Redesigning a minibinder against a polymerization/export protein from Sphingomonadaceae

Target, polymerization/export protein: MTATVPPVSQYRVNPGDDLDVFVWGEERMQRSVRVQPDGTFSFPLAGTIKAMGRNVTDIAADIRERIAVNYRSTAPDVTVSVRDATGLRFFVVGKVRTPGSFSSGSAVNILQALSMAGGAAEFADISNAVILRQTPSGQIVEPVQLNTVLKGGRALKAGSLSRPLPMLMSGDVLVIP
Starting binder, a 77-residue minibinder: SEKERIMESIMEFLRIAMEAAVEEEPLDEEEMERLYEAMRGYARILARIFGFSDSDYRELERRLEEAFERLRRRRRR

Predicted starting complex, target first:
């Protein structure tokens, strides 16, 4: 039994999620799709849909708009629902209290990932934290500037939290030296 | 030691990642070799990040090879 999915307006799709796409009145177009690691999936007549970070209502509207050119009258209604939201898996390695493998049914930023690993351990160098990510061309190291976000906690400034926090993708390794 | 704790953290990641890779579906020999090379790539990068000496890096690689060979033996059963 998977975890309960949050309300549609709040949940944003992740790579690895399974989605059910229903095109009402078009049984041949109804299918389940899996969101690829790059955050997209392909759908008949609609092409490649960017799904990552969007709610299902917006995805459905995008599909309907794209298939509309194939109809002389009103395009059929499209419904997208999340069937399985347990696609995000990541790792935390290094100086954290509980290094290991973690999974989530929702998007996880680097602060949430660190919290899931029990927080930084003694002598952790959070200023030099990185994300280790597998790409088709090889493994890359992406710096995470945790010190700028975390230092805002004592003397919190609006600007420090207005920057997007890095989000984890499936397969990512958060490294805390 | 702190270095041993770091090495075990790295090895825990590598073991779990390899186990996950083979759990979804069986891998042929070529796919197993690609998996091993990817894990060695991670080990190399992590050893650099944590400042491992040459001897520590060789030990990490030895542990990885041992874990990989255990995984291969279980798959053949």
């Amino acid at each position: 039994m998977t975890a309960t999915v949050p309300p549609v307006s709040q949940y944003r799709v992740n790579p690895g999620d399974d989605l059910d796409v229903f095109v009402w009145g078009e049984e041949r177009m109804q299918r389940s799709v899996r969101v690829q690691p790059d955050g997209t999936f392909s759908f008949p007549l609609a092409g490649t849909i960017k799904a990552m970070g969007r709610n299902v209502t917006d995805i459905a509207a995008d599909i309907r708009e794209r298939i509309a050119v194939n109809y002389r009258s009103t395009a059929p209604d499209v419904t997208v629902s999340v069937r399985d939201a347990t696609g995000l898996r990541f790792f935390v390695v290094g100086k954290v209290r509980t290094p290991g493998s973690f999974s989530s049914g929702s998007a996880v930023n680097i602060l949430q990932a660190l919290s899931m690993a029990g927080g930084a351990a003694e002598f952790a160098d959070i200023s030099n934290a990185v994300i280790l990510r597998q790409t088709p061309s090889g493994q890359i190291v992406e710096p995470v500037q945790l010190n700028t976000v975390l230092k805002g906690g004592r003397a919190l400034k609006a600007g420090s939290l207005s920057r997007p926090l890095p989000m984890l993708m499936s397969g990512d390794v958060l490294v805390i030296p | 030691s702190e270095k041993e704790r770091i090495m075990e953290s790295i090895m825990e990641f590598l073991r779990i990642a390899m186990e996950a890779a083979v759990e979804e579906e069986p891998l042929d020999e070529e796919e197993m070799e690609r998996l091993y090379e990817a894990m060695r790539g991670y080990a190399r990068i992590l050893a650099r990040i944590f400042g491992f000496s040459d001897s520590d890096y060789r030990e990490l690689e030895r542990r990885l090879e041992e874990a990989f060979e255990r995984l291969r033996r279980r798959r053949r059963r």

All structures and binding effects described here were computed from structure predictions; none was measured at the bench.

The first design carried one swap, Y to K at position 42 in the binder, and was expected to leave affinity for the target intact. Y42, on the binder's second helix, had packed on the target's L132 and Q139, with its backbone hydrogen-bonded to Q139. K42 gave up the L132 contact but formed hydrogen bonds to Q134 and Q139. The new polar contacts may have offset the lost packing. The starting binder remained the current lead.

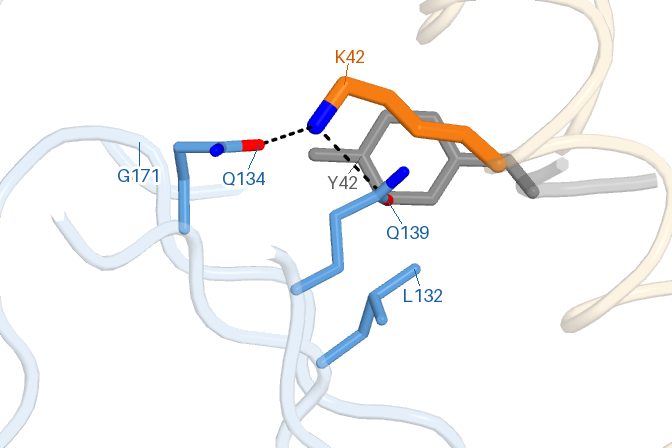
Close-up of Y to K at position 42, with the old side chain in gray, the new one in orange and the target's L132, Q134 and Q139 in blue. Dashes in these pictures mark polar contacts in a single prediction; the text counts only contacts that most of the models share.

With I to F at position 45, the binder was predicted to hold the target far less firmly. I45, also on the second helix, had packed on the target's L132 and Q139. The model could not place F45 with any confidence, so its contacts are unknown. An aromatic ring is bulkier than isoleucine's side chain and may not have fitted there. The swap was dropped.

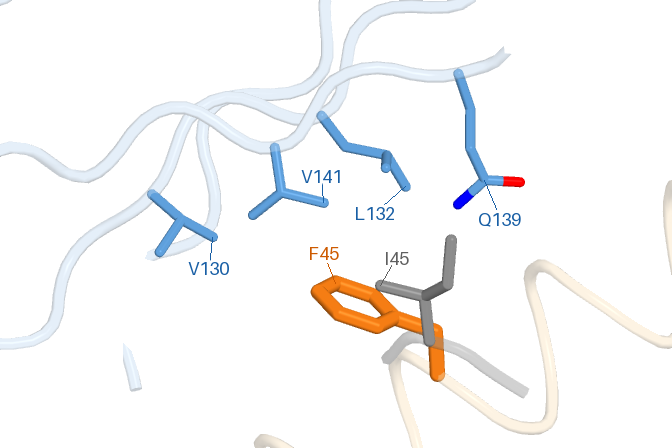
Close-up of I to F at position 45, with the target's V130, L132, Q139 and V141.

The next design combined E to S at position 2, A to Y at position 38 and L to D at position 46. Of the two, the current lead was predicted to be much the better binder. E2, on the first helix, had formed a salt bridge with the target's K95; A38 had made a backbone hydrogen bond to Q139; L46 had packed on L132 and V175. None of the replacements was placed reliably. Serine cannot supply the lost charge, and aspartate puts one against greasy residues, but the three effects cannot be separated. The lead did not change.

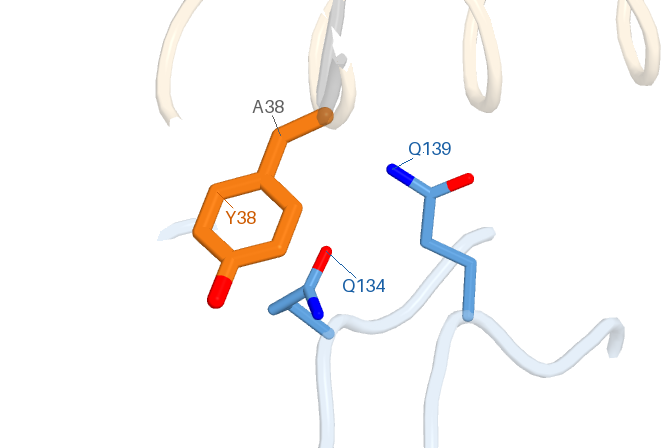
Close-up of A to Y at position 38, with the variant laid onto the earlier design's pose, beside the target's Q134 and Q139.

Then came a binder carrying F to M at position 13, Y to F at position 42 and L to Q at position 46, which was predicted to underperform the current lead by a wide margin. F13, on the first helix, had packed on the target's F91, V93 and V173, while Y42 and L46 had both touched L132. The new side chains had no dependable placement. Polar Q46 looks a poor match for L132 and V175, though the blame may be shared. The lead stood.

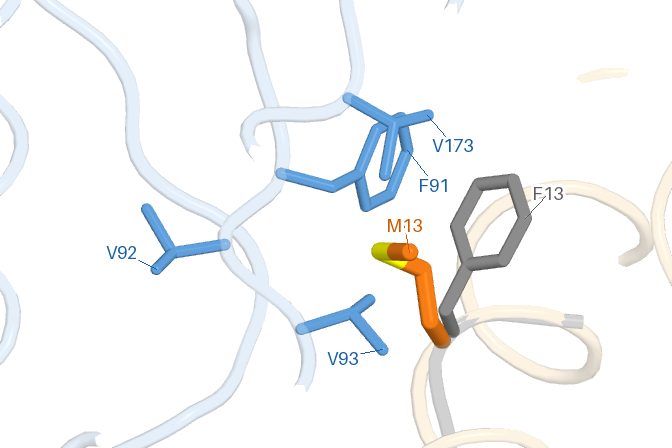
Close-up of F to M at position 13, with the variant laid onto the earlier design's pose, beside the target's F91, V92, V93 and V173.

I to D at position 16, E to A at position 37 and S to E at position 55, applied together to this binder, were predicted to yield a tighter binder of the target. I16, on the first helix, had packed on the target's F91 and S101; D16 kept only the F91 contact. Positions 37 and 55, on the second and third helices, had no steady contact with the target before or after. The contacts do not explain the gain, and no single swap can be credited. All three were carried forward in a new current lead.

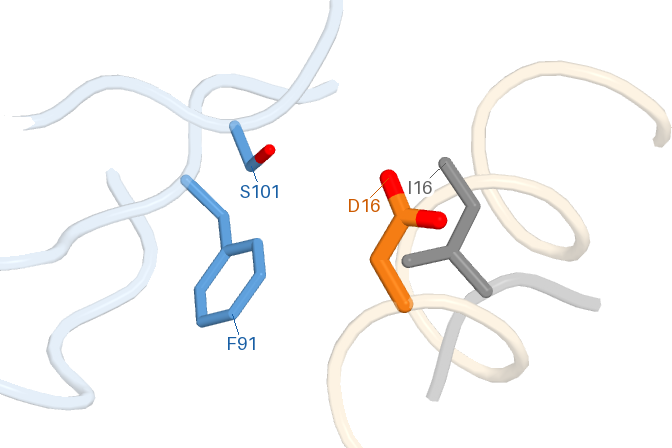
Close-up of I to D at position 16, with the target's F91 and S101.

Y to K at position 42 was now tried in this new background, and it probably impaired binding, by the prediction. Y42 had again packed on the target's L132 and Q139 and made its backbone hydrogen bond to Q139. K42 kept only a hydrogen bond, to Q134, and D16 lost its packing on F91. Less contact with L132 and Q139 may have cost more here than in the starting binder. Y42 was kept.

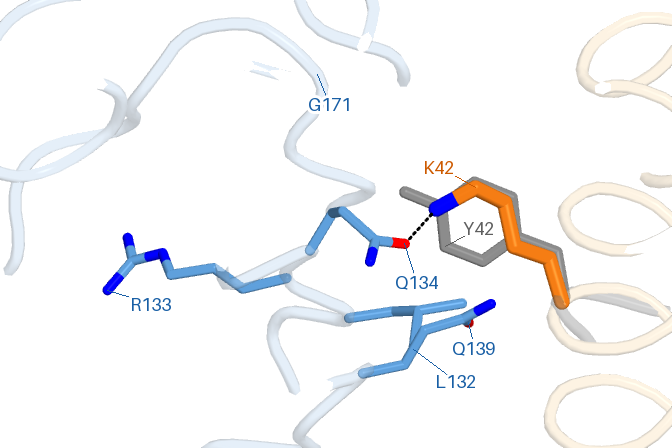
Close-up of Y to K at position 42 in the updated binder, with the target's L132, Q134 and Q139.

A design with E to T at position 12, E to S at position 24 and Y to T at position 42 was expected to lower affinity for the target sharply. Positions 12 and 24 had lain at the edge of the interface, with E12 grazing the target's P99 and G100 and E24 grazing R34. T12 kept only the slight G100 contact, and S24 had no steady one. T42 retained a hydrogen bond to Q139 but no packing. Threonine is much smaller than tyrosine, which may explain part of the loss. None of the three was adopted.

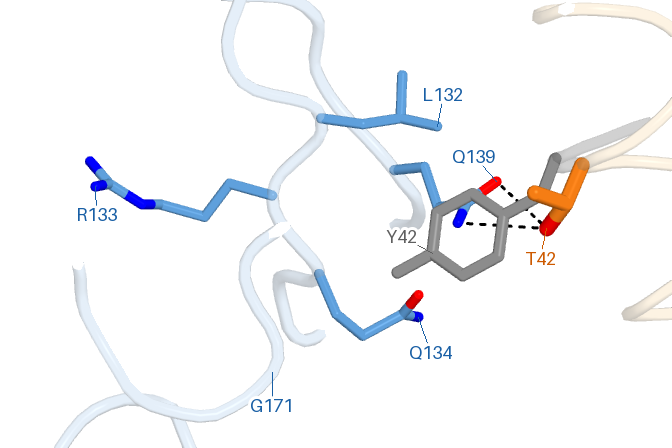
Close-up of Y to T at position 42, with the target's L132, Q134 and Q139.

With I to V at position 45, the binder was predicted to hold the target less firmly. In the current lead, I45 packed on the target's L132 and V141; V45 reached only L132. Valine is one carbon shorter, which probably accounts for the missing contact. I45 stayed.

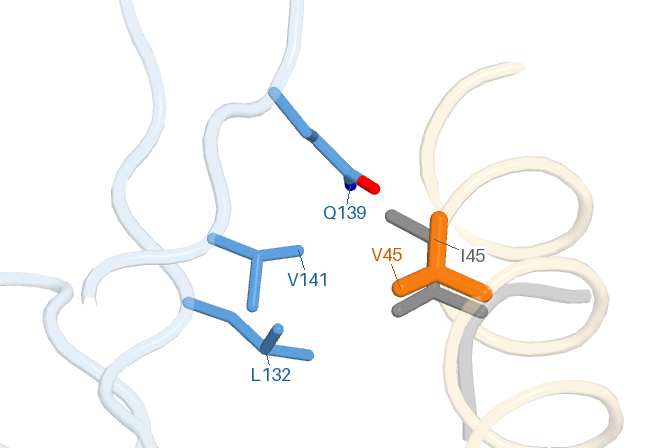
Close-up of I to V at position 45, with the target's L132, Q139 and V141.

Next, S to Y at position 9 was compared with the current lead, and of the two, the lead was predicted to be by far the better binder. S9, on the first helix, used its side chain to hydrogen-bond to the backbone of the target's G94, and it packed on P99. Y9 could not be placed with confidence. Tyrosine is far larger than serine and may simply have been too big for this spot. S9 was retained.

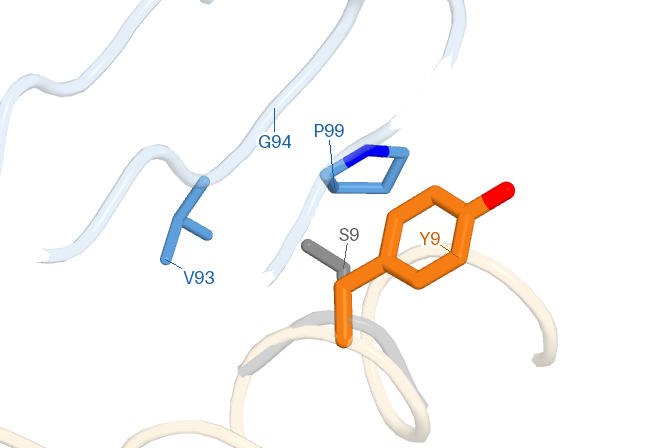
Close-up of S to Y at position 9, with the target's V93, G94 and P99.

The design that followed carried F to L at position 13 and Y to M at position 42, and it was predicted to underperform the current lead badly. L13 still packed on the target's F91, V93 and V173. M42 kept its packing on L132 and its backbone bond to Q139 but no longer packed on Q139, and S9 lost its hydrogen bond to G94. Both swaps removed an aromatic ring, which may matter, but the modest contact changes do not account for so large a drop. The lead was unchanged.

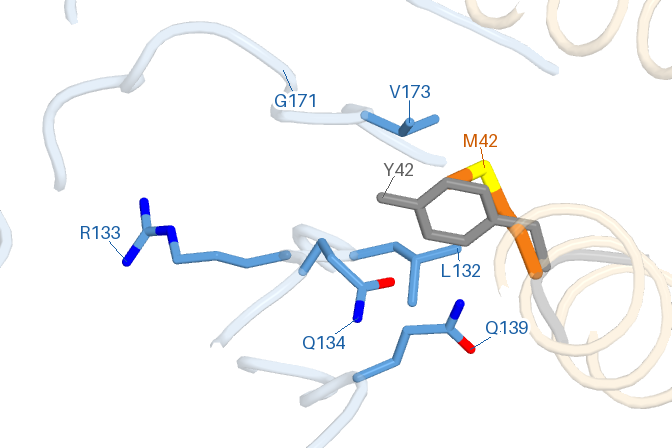
Close-up of Y to M at position 42, with the target's L132, Q139 and V173.

I to N at position 49, applied to this binder, was predicted to yield a much looser binder of the target. I49, on the second helix, had packed on the target's V175 and P177. N49 had no reliable placement. A polar amide is a poor substitute for a greasy side chain beside valine and proline, a likely reason for the fall. I49 was kept.

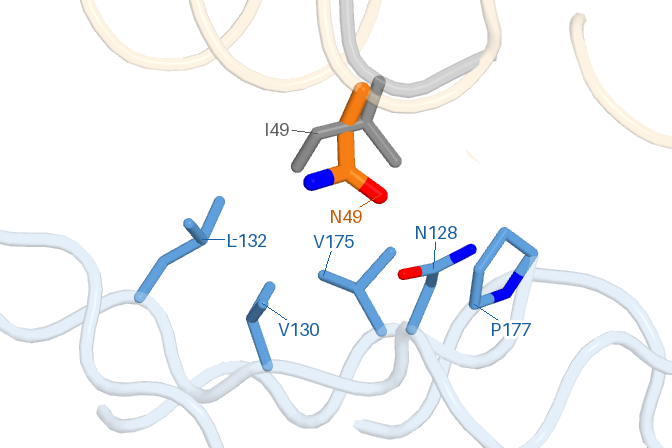
Close-up of I to N at position 49, with the target's V130, L132, V175 and P177.

A to M at position 20 and Y to K at position 42, made together, probably improved binding, by the prediction. A20, on the first helix, had only grazed the target's R89; M20 packed on both R89 and F91. K42 packed on Q139 but lost the L132 contact and the backbone bond. Because K42 alone had been predicted to weaken this same binder, the longer, greasy M20 is the likelier source of the gain, though M20 was not tested alone. Both swaps entered the new current lead.

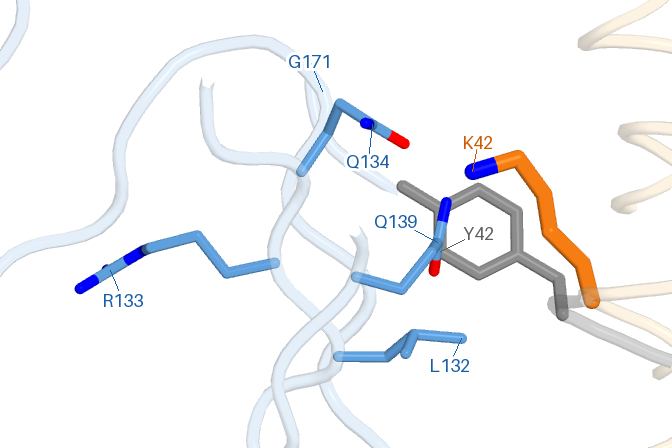
Close-up of Y to K at position 42 in the design that also carries M20, with the target's L132, Q134 and Q139.

A design with E to F at position 2, I to V at position 49 and F to M at position 50 was expected to lower affinity for the target greatly. F2 packed on the target's K95 and A121 but lost the salt bridge to K95. V49 kept V175 and gained V130 and P177. M50, on the second helix, kept G94, V175, I176 and P177 but lost V93, and S9 lost its hydrogen bond to G94. The missing charge pair at K95 may have contributed, but the swaps were not separated. The lead held.

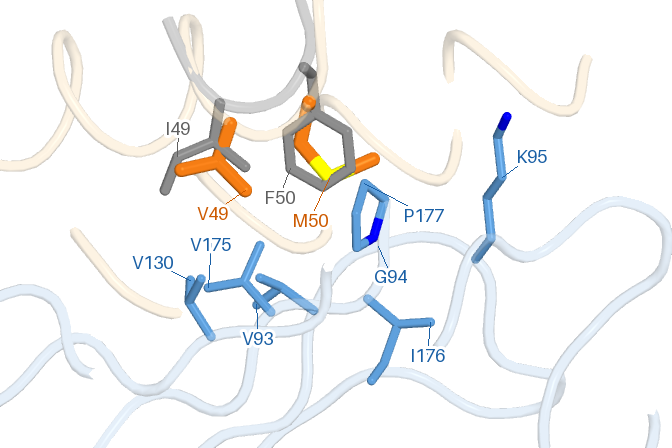
Close-up of F to M at position 50 and I to V at position 49, with the target's V93, G94, V130, V175, I176 and P177.

With M to I at position 20, the binder was predicted to hold the target about as firmly. I20 packed on the target's R89 and F91, just as M20 had. Both side chains are greasy and of useful size, which fits the equal result. With nothing gained, M20 remained.

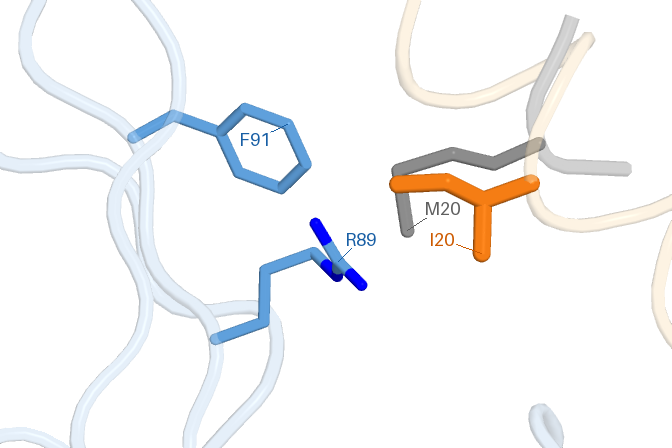
Close-up of M to I at position 20, with the target's R89 and F91.

Another design paired E to H at position 12 with K to E at position 42, and of the two, the current lead was predicted to be the better binder by a large margin. H12 still only grazed the target's P99 and G100. E42 replaced K42's packing on Q139 with hydrogen bonds to Q134 and Q139, while I45 lost its packing on Q139. The contacts do not explain so steep a drop; the reversed charge at position 42 may have played a part. Neither swap was kept.

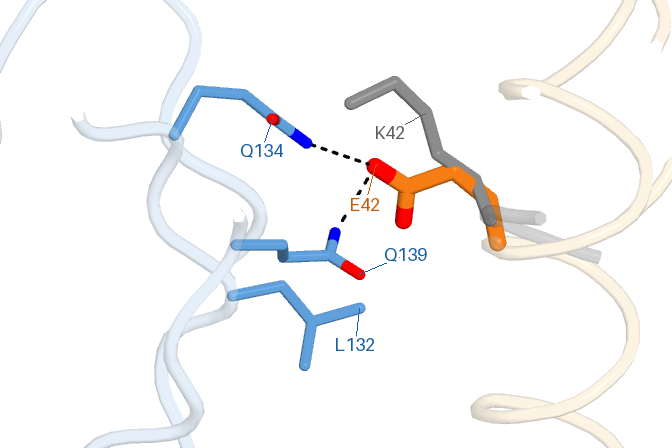
Close-up of K to E at position 42, with the target's L132, Q134 and Q139.

Next was the binder carrying F to Y at position 13, L to M at position 46 and F to M at position 50, which was predicted to underperform the current lead. Y13 kept F91 and V173 but lost V93; M46 kept L132 and V175; M50 also lost V93. The whole binder shifted on the target, and M20 let go of R89 and F91. Adding a polar hydroxyl near V93 may have hurt, but the shift blurs the cause. The lead was kept.

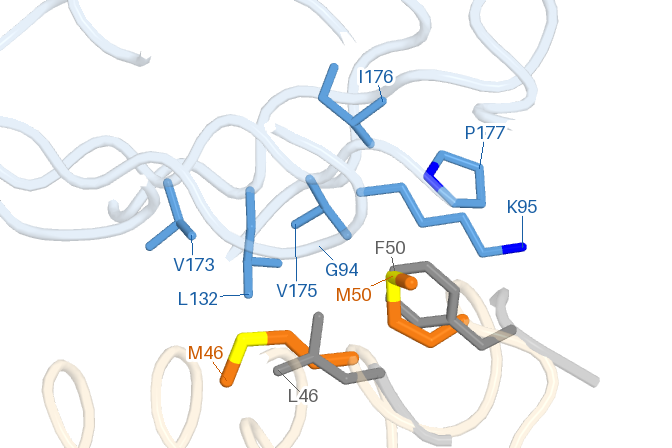
Close-up of F to M at position 50 and L to M at position 46, with the target's G94, L132, V175, I176 and P177.

I to Q at position 6, M to E at position 20 and I to N at position 45, applied to this binder, were predicted to yield a far looser binder of the target. I6, on the first helix, had packed on K95, M20 on R89 and F91, and I45 on L132 and Q139. None of the new side chains was placed confidently. Three greasy residues became polar or charged at once, a plausible shared cause. All three were rejected.

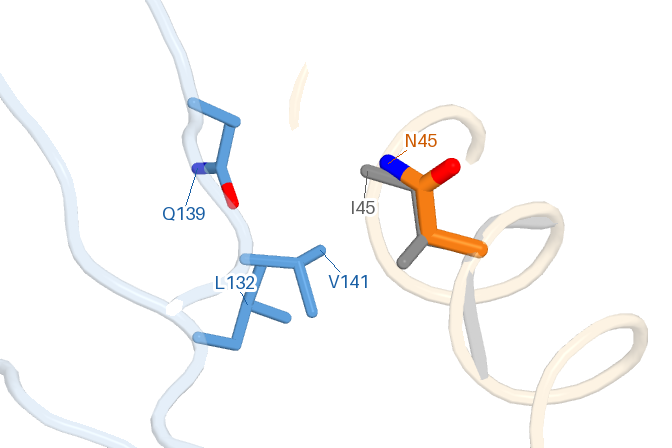
Close-up of I to N at position 45, with the variant laid onto the earlier design's pose, beside the target's L132, Q139 and V141.

E to Y at position 24 probably improved binding, by the prediction. E24, in the loop after the first helix, had no steady contact with the target in the current lead. Y24 packed on the target's S32, V33, R34 and R83 and hydrogen-bonded to S32 and R83. Nearby, the backbones of M20 and A21 gained hydrogen bonds to the target's R34 and Q36. Tyrosine's large ring and polar hydroxyl probably suit this mixed surface. The swap was carried forward.

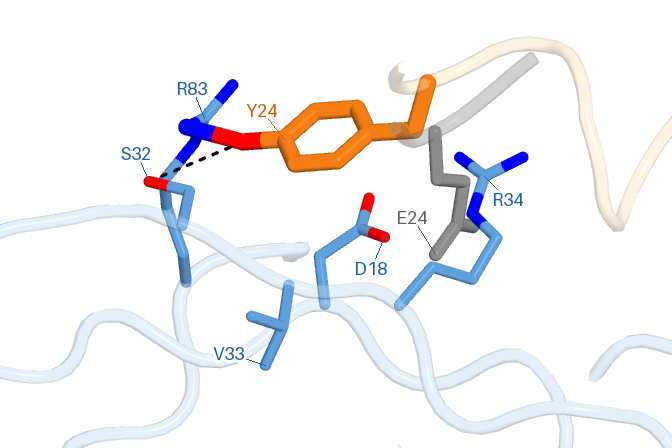
Close-up of E to Y at position 24, with the old binder laid onto the new pose, beside the target's D18, S32, V33, R34 and R83.

That binder is the best overall, predicted to bind far better than the starting one. It carries D16, M20, Y24, A37, K42 and E55.
Best binder: SEKERIMESIMEFLRDAMEMAVEYEPLDEEEMERLYAAMRGKARILARIFGFSDEDYRELERRLEEAFERLRRRRRR

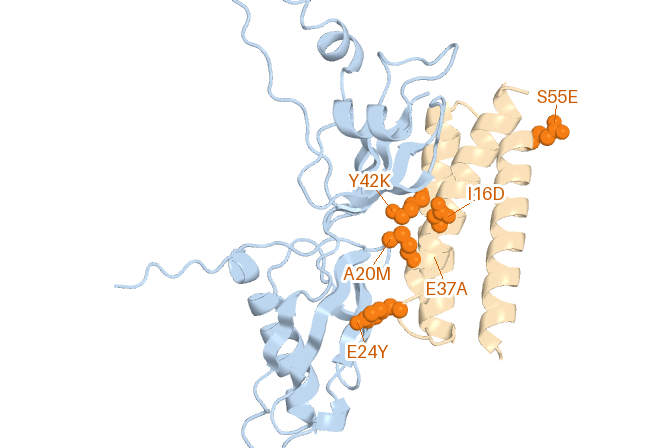
The whole final complex, with the target in pale blue, the binder in pale orange and the side chains that differ from the start as orange spheres.

The predictions favor a binder that keeps a greasy core on this target. I45 is the best-supported position: F and V each weakened the design alone, and N did so in company, so isoleucine's size and greasiness both seem to matter against L132. I49 should also stay greasy, since N alone was costly. F13, L46 and F50 meet the target's valines and neighboring greasy residues; every replacement tried there came in a weaker design, but always alongside other swaps, so their individual needs are less certain.

Around that core, small S9 suits the spot by G94 and P99, where tyrosine was strongly disfavored. A negative charge at position 2 can pair with the target's K95, and both designs that lost it fared much worse, again with other changes present. At position 20, M and I served equally well over R89 and F91. At position 24, an aromatic side chain with a polar group opened new contacts around S32 and R83. Position 42 depends on its surroundings: K was neutral, then harmful, then part of an improved pair, while F, T, M and E appeared only in much weaker combinations. D16 belongs to a successful set, but its own share is unknown. The main things to avoid are polar swaps in the greasy core, excess bulk at positions 9 and 45, and the assumption that a swap will behave the same way in a changed binder.